The target was ribonuclease P protein component 1 from Methanomicrobiales.

Target sequence: MITPQNILRHEFTGLDVRVEQAQNQYLNGISGLVAMETRNMIFIKTETEVKKVAKKGVIFRFTLPSGKRVDVTGTVLIMAPEKRISMRIKR

Starting design, an 86-residue minibinder: GIEEAERLLREYMKFVKEGKRTGELEPFKKAAQLKRRLVREFGDELADVADDAFEAVMALEGNDEEKIEAIKQKALRQLRRVLRRQ

Co-folded model of the target and the binder:
Amino acid sequence: MITPQNILRHEFTGLDVRVEQAQNQYLNGISGLVAMETRNMIFIKTETEVKKVAKKGVIFRFTLPSGKRVDVTGTVLIMAPEKRISMRIKR
Amino acid sequence: GIEEAERLLREYMKFVKEGKRTGELEPFKKAAQLKRRLVREFGDELADVADDAFEAVMALEGNDEEKIEAIKQKALRQLRRVLRRQ
């Protein structure tokens, strides 16, 4: 049930992710599955390793189960995932 | 209570250790589920306790059992401090 409209209220573990833009150019194009998310970091399981990527200053592209792609500015994700997921629950 | 929260955190740390050792996604998914439950049932402050422990484990160069155990014990002490606060 994850959609582009509700992605910020969703946990990211297991979600397909790609680093679209980062100040550290060696991070650009890193892709894989979100292994874990902390307040400040997203850990991406690539084919060879688990990469730690700071949320600050990075644009992440998530591919949803529907196939839709959503670009998220990492700075808006800097909070505990559990707090983000519980925000603004709509009835 | 506090004993249940400790059990959840121990299980969380078990899966973090397994995920670090194997590089497999499934242990990390289980760890994430346990963290979500721990925070939901025992409070938002436990998110940072779990995250600090996770990042400390992942920052180790290898899978040193004694260092991982020390990180776990530190996380348990912090969890107990948070839950005993009024």

All structures and binding outcomes described here were predicted by a model rather than measured.

## Mutant 1: A32E

Relative to the starting design, which served as the first template, A32E made the binder a poorer predicted partner for the target. In binder helix 2, alanine had rested against target M36. Glutamate instead hydrogen-bonded to target T13 and sat near target E11, while binder D48 lost its salt bridge to target R39. Repulsion from E11 may have outweighed the new bond, and alanine stayed.

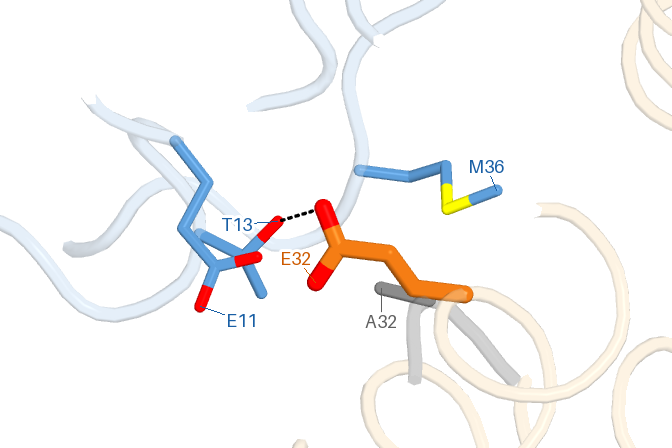
A32E, with the old side chain in gray, the new one in orange, and target E11, T13 and M36 in blue. These views use one predicted model apiece and draw its polar contacts as dashes; a bond that most other predictions lack is treated as absent in the text.

## Mutant 2: L25M

With L25M included, the binder was predicted to outbind the template. Leucine, in helix 2, had lain against target L33 and A35. Methionine kept both contacts and also reached target K45, while binder F28 picked up target V50. A longer, unbranched side chain probably followed this surface more easily. The mutant became the template.

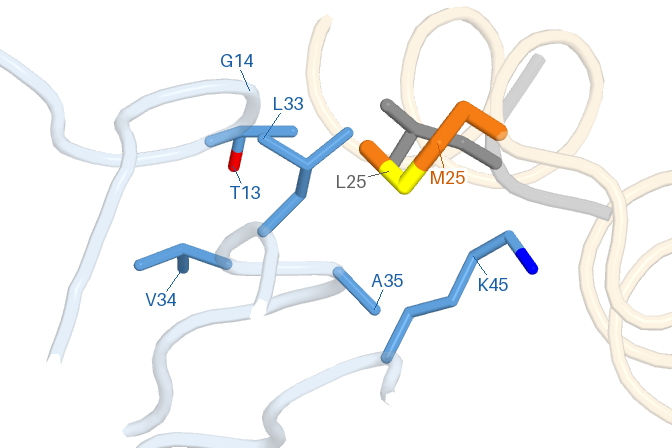
L25M beside target L33, A35 and K45.

## Mutant 3: M25W

Against the template, the M25W mutant lost heavily on predicted affinity. Tryptophan held on to target A35 but gave up target L33 and K45. Contacts shifted elsewhere too, with binder D48 trading its salt bridge to target R39 for one to target K83. The rigid double ring was probably too bulky to settle where methionine had, so M25 remained.

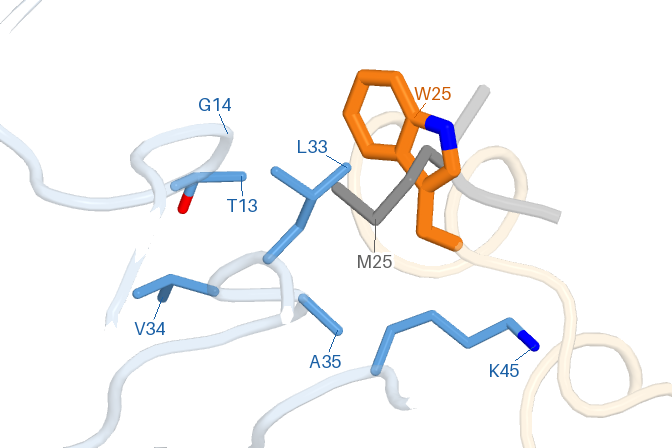
M25W beside target L33, A35 and K45.

## Mutant 4: D51Q

For predicted binding, D51Q was neutral. Like aspartate, glutamine at this helix 3 position leaned on target T38 and hydrogen-bonded to the backbone of target R39, which suggests that the job did not require a negative charge. Binder K35 lost its hydrogen bond to the backbone of target E37 at no evident net cost. The template kept D51.

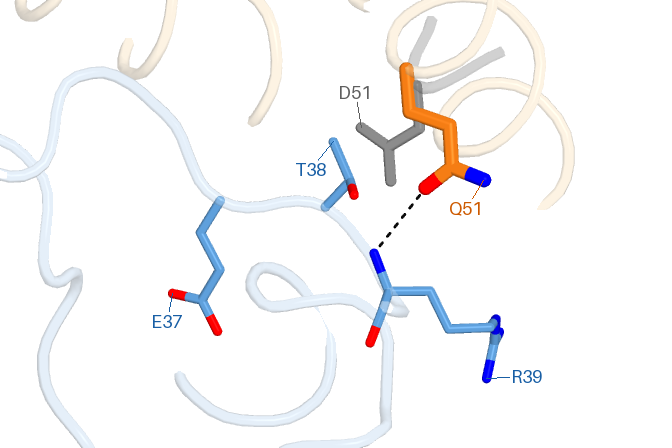
D51Q with target E37, T38 and R39.

## Mutant 5: D48Y

Compared with the template, D48Y weakened modelled binding. Aspartate in helix 3 had formed a salt bridge with target R39, whereas tyrosine only grazed that residue. Binder R36 also lost contact with target E82. The likely problem was that an uncharged ring gave up the attraction to arginine and offered little packing in return. The replacement was dropped.

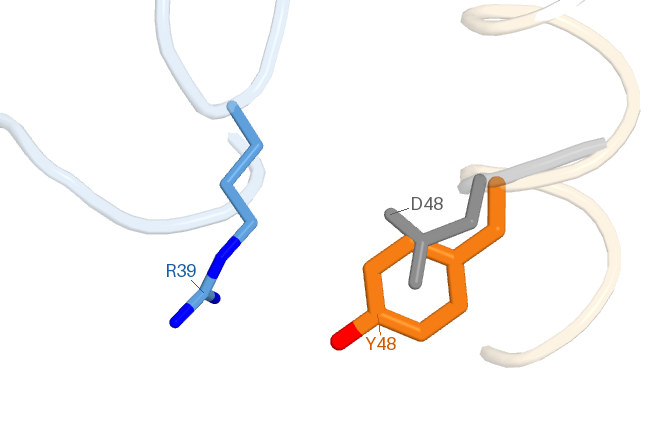
D48Y next to target R39.

## Mutant 6: K30R

Carrying K30R, the binder was expected to track the template closely. Neither lysine nor arginine at this helix 2 position made lasting contact with the target, so exchanging one positive charge for another plausibly mattered little. Binder R36 slipped off target E82 without an apparent penalty. K30 was retained.

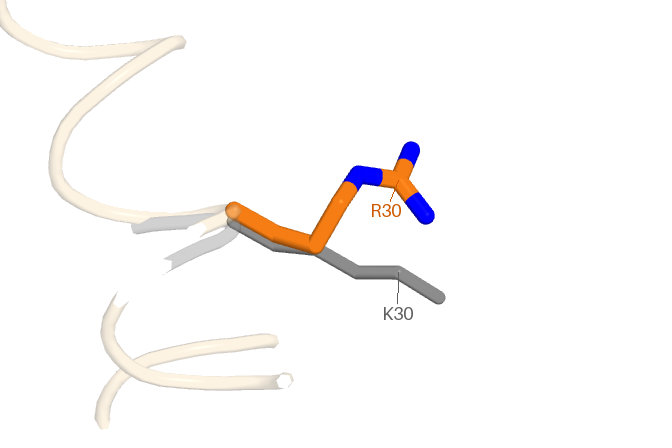
K30R, with no target residue near enough to be drawn.

## Mutant 7: G23L

The G23L mutant beat the template on predicted affinity. Glycine, in a binder loop, had offered only a backbone hydrogen bond to target K45. Leucine preserved that bond and added packing against target K45, T48 and E49. Even polar residues have carbon-rich portions that a leucine can cover, which may explain the gain.

Elsewhere, binder F28 reached target K45 and binder D44 met target K83. Binder M25 let go of target A35, and binder D51 lost its hydrogen bond to the target R39 backbone. G23L joined L25M in the template.

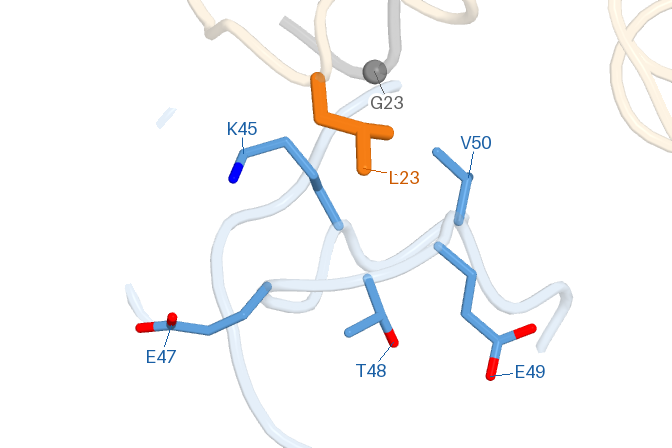
G23L among target K45, T48, E49 and V50.

## Mutant 8: E24Q

E24Q had a neutral effect on computed binding. Glutamate and glutamine at this loop position both merely brushed target K45, so the negative charge had probably contributed little despite the nearby lysine. The contact between binder D44 and target K83 disappeared as well. The template was unchanged.

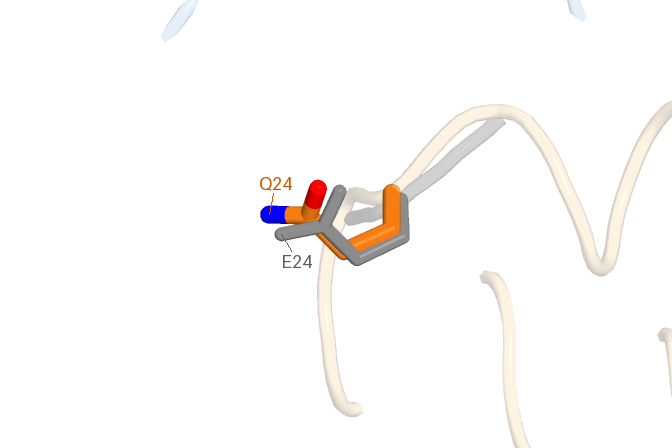
E24Q, with no target residue within drawing distance.

## Mutant 9: M58F

Relative to the template, M58F gave an equivalent binder in the prediction. Phenylalanine in helix 3 covered target F43 and V50 just as methionine had, although binder L23 stopped packing against target K45. This hydrophobic patch seemed to accept either a flexible chain or a ring. M58 stayed.

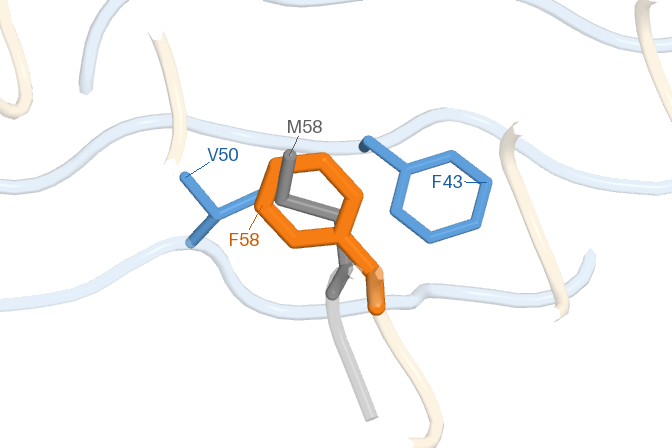
M58F facing target F43 and V50.

## Mutant 10: F54Y

With F54Y in place, the binder was predicted to underperform the template. Both rings, in helix 3, sat against target M36 and F43. Binder D44 lost target K83, but that had also happened harmlessly with E24Q, so the contacts did not explain the decline. One possibility is that the added hydroxyl was costly to bury among hydrophobic side chains. F54 was kept.

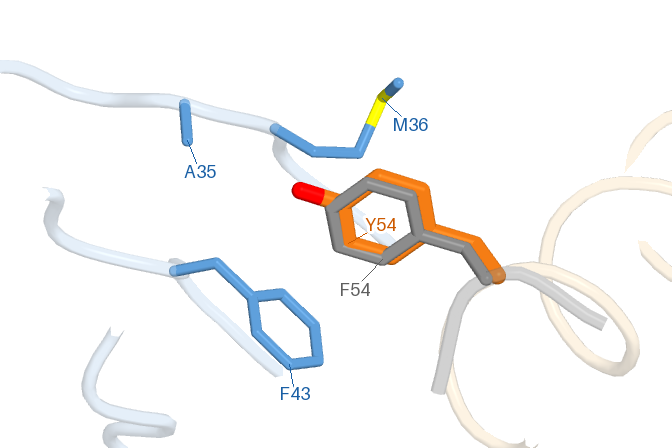
F54Y with target A35, M36 and F43.

## Mutant 11: F28Y

Against the template, the F28Y mutant tied on predicted affinity. Phenylalanine in helix 2 had touched target A35, K45 and V50, and tyrosine kept A35 and V50. Meanwhile, binder M25 regained target A35, and binder D51 recovered its hydrogen bond to the target R39 backbone. The conserved ring and these gains may have made up for losing K45. The replacement was not carried forward.

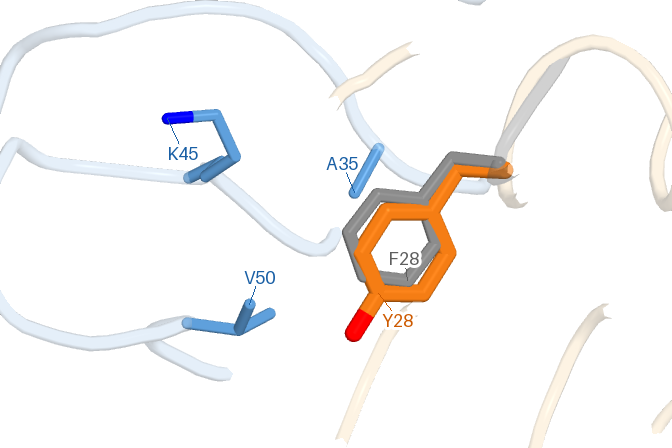
F28Y with target A35, K45 and V50.

## Mutant 12: M25S

For modelled binding, M25S was detrimental. Methionine had been nestled against target L33 and K45, and the short, polar serine scarcely reached either. Together with the leucine and tryptophan results, this suggested a site suited to a long, slender, hydrophobic side chain. The template kept methionine.

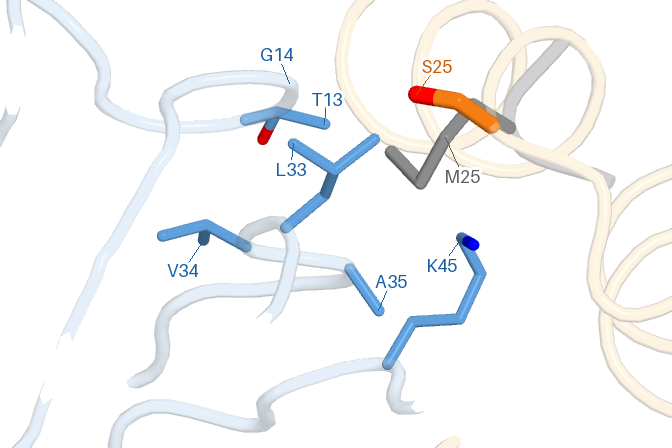
M25S beside target L33, A35 and K45.

## Mutant 13: K35R

Relative to the template, K35R made the design a better predicted binder. Lysine in helix 2 had formed a salt bridge with target E82 and a hydrogen bond to the backbone of target E37. Arginine gave up the hydrogen bond but kept the bridge and lay against target P81 and E82. Its broad, flat tip probably helped it combine charge pairing with packing.

Binder D51 also regained its bond to the target R39 backbone, while binder D44 left target K83. This mutant became the template.

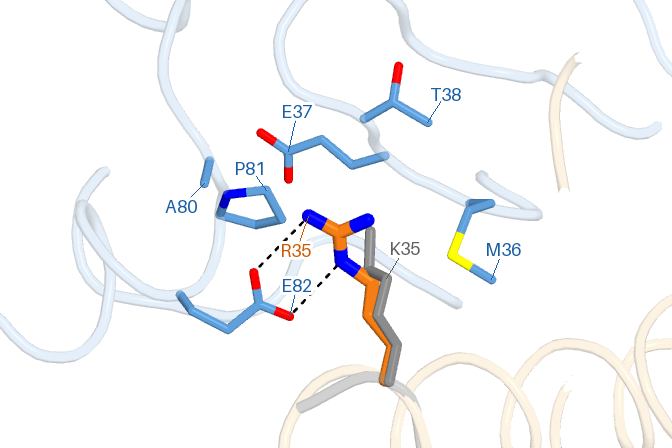
K35R near target E37, P81 and E82.

## Mutant 14: F28I

With F28I included, the binder was expected to fall far short of the template. Isoleucine still met target A35 and K45 but missed target V50, which both phenylalanine and tyrosine had reached. Binder R35 lost its packing against target P81 and E82, binder D51 lost its hydrogen bond, and binder D44 came close to the like-charged target E82.

A new salt bridge from binder E55 to target K52 did not compensate. An aromatic ring here may have helped seat the whole binder, and F28 stayed.

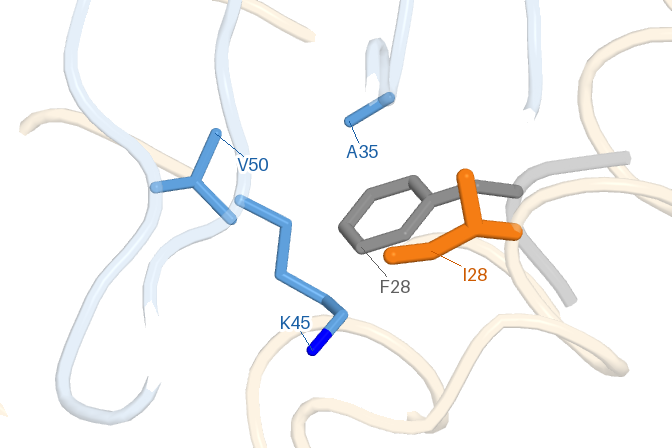
F28I with target A35, K45 and V50.

## Mutant 15: A31L

The A31L mutant lost to the template on predicted affinity by a wide margin. Alanine in helix 2 had only skimmed target M36. Leucine made fuller contact, but neighboring binder A32 came away from target T13 and M36, and binder E55 stopped packing against target T38. The larger side chain probably acted as a wedge between the proteins. It was discarded.

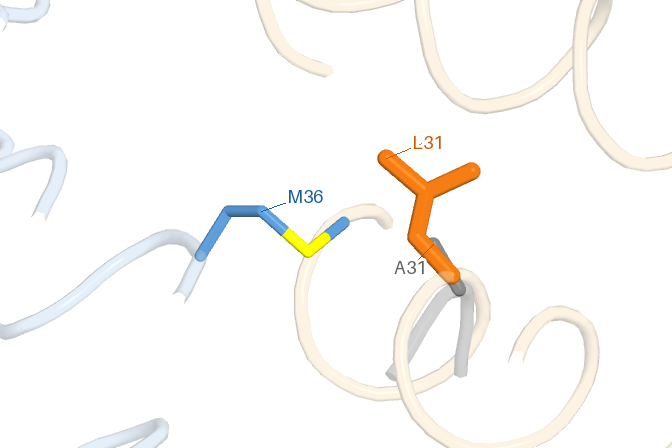
A31L next to target M36.

## Mutant 16: R35I

For predicted binding, R35I was strongly detrimental. Where arginine had engaged target P81 and E82, isoleucine hardly touched E82 and could form no salt bridge. Binder D51 also lost its hydrogen bond to the target R39 backbone. Losing both reach and charge was the likely cause, and R35 remained.

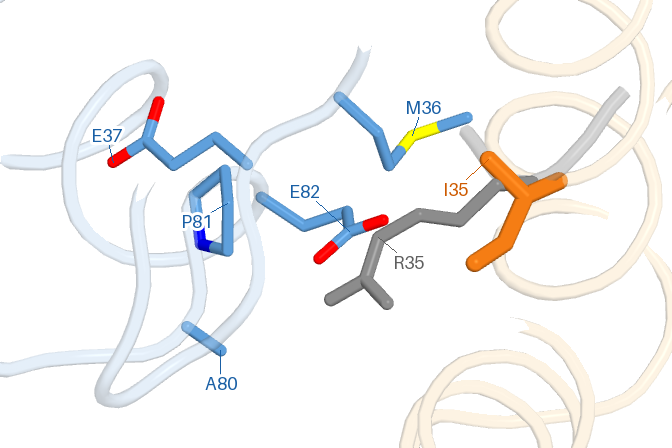
R35I near target E37, P81 and E82.

## Mutant 17: R35W

Compared with the template, R35W produced a far poorer modelled binder. Tryptophan was large enough to lean on target E82, but the salt bridge and the contact with target P81 were gone, and binder V39 lost hold of E82. Bulk apparently could not substitute for a positive charge. The template again kept arginine.

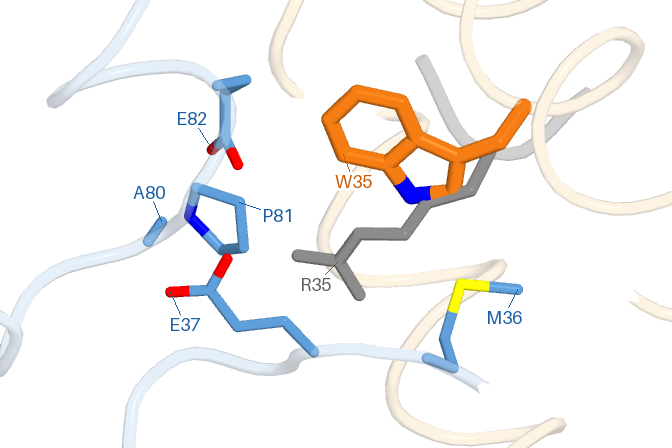
R35W near target E37, P81 and E82.

## Mutant 18: E55H

Carrying E55H, the binder was predicted to trail the template. Like glutamate, histidine in helix 3 hydrogen-bonded to target T38 and touched target F43, but it no longer packed against T38. Binder R35 lost its packing with target E82, and binder D51 lost its hydrogen bond. The stiffer ring may have preserved its own bond at the expense of the surrounding fit. E55 stayed.

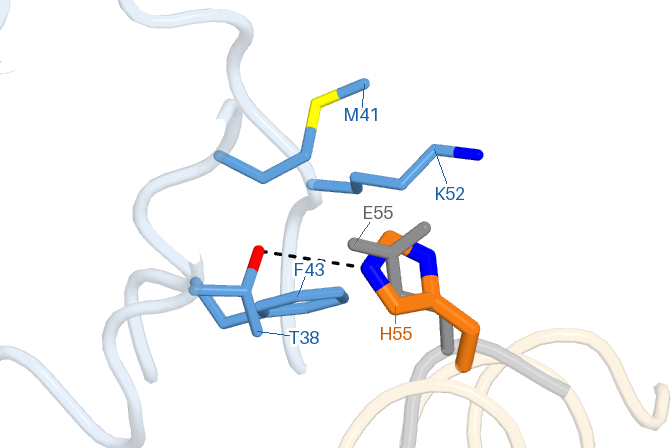
E55H among target T38, M41, F43 and K52.

## Mutant 19: V39N

Against the template, the V39N mutant lost on computed affinity. Valine and asparagine in helix 2 both touched target E82, so the local contact did not explain the result. Nearby, binder R35 stopped packing against target P81 and E82, and binder D51 lost its hydrogen bond.

Binder Y12 gained target M36 and binder E55 formed a salt bridge with target K52, but the polar replacement may have unsettled the fit around R35. V39 was retained.

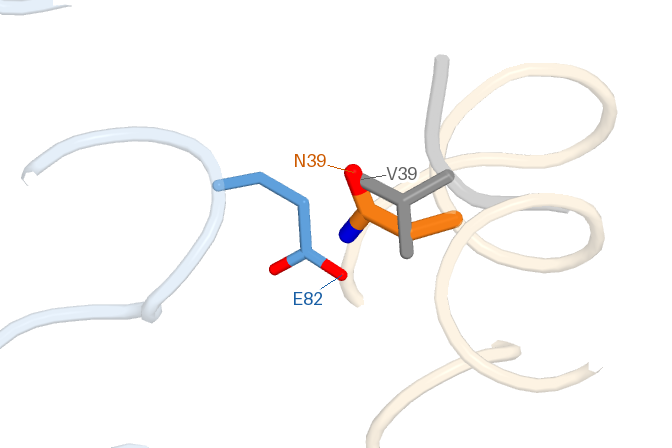
V39N next to target E82.

## The resulting design

The best design carried L25M, G23L and K35R. It was predicted to bind far better than the starting design, and its interface was modelled with confidence.

Final sequence: GIEEAERLLREYMKFVKEGKRTLEMEPFKKAAQLRRRLVREFGDELADVADDAFEAVMALEGNDEEKIEAIKQKALRQLRRVLRRQ

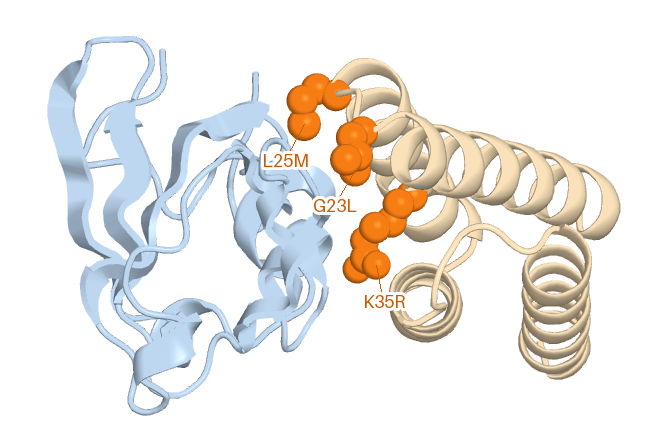
The final complex, with the target in pale blue, the binder in pale orange, and the side chains changed by G23L, L25M and K35R as orange spheres.

## What this target wants

The predictions favored close hydrophobic packing across target L33, A35, M36, F43 and V50, extending to K45 and the loop beside it. On the binder, that meant leucine over glycine at position 23, a slender methionine at 25, and either phenylalanine or tyrosine at 28. Position 54 preferred phenylalanine to tyrosine, while 58 accepted methionine or phenylalanine.

Around that patch, the predictions favored matched charges and hydrogen bonds. Binder position 35 did best with arginine facing target E82, with valine alongside at 39, and aspartate at 48 suited target R39. Binder position 51 could use aspartate or glutamine to reach the target backbone, and 55 preferred glutamate to histidine against target T38.

The binder changes to avoid, according to the predictions, were extra bulk at 31, an acid at 32 near target E11, a very large or small polar residue at 25, and loss of the ring at 28 or the charge at 35 or 48.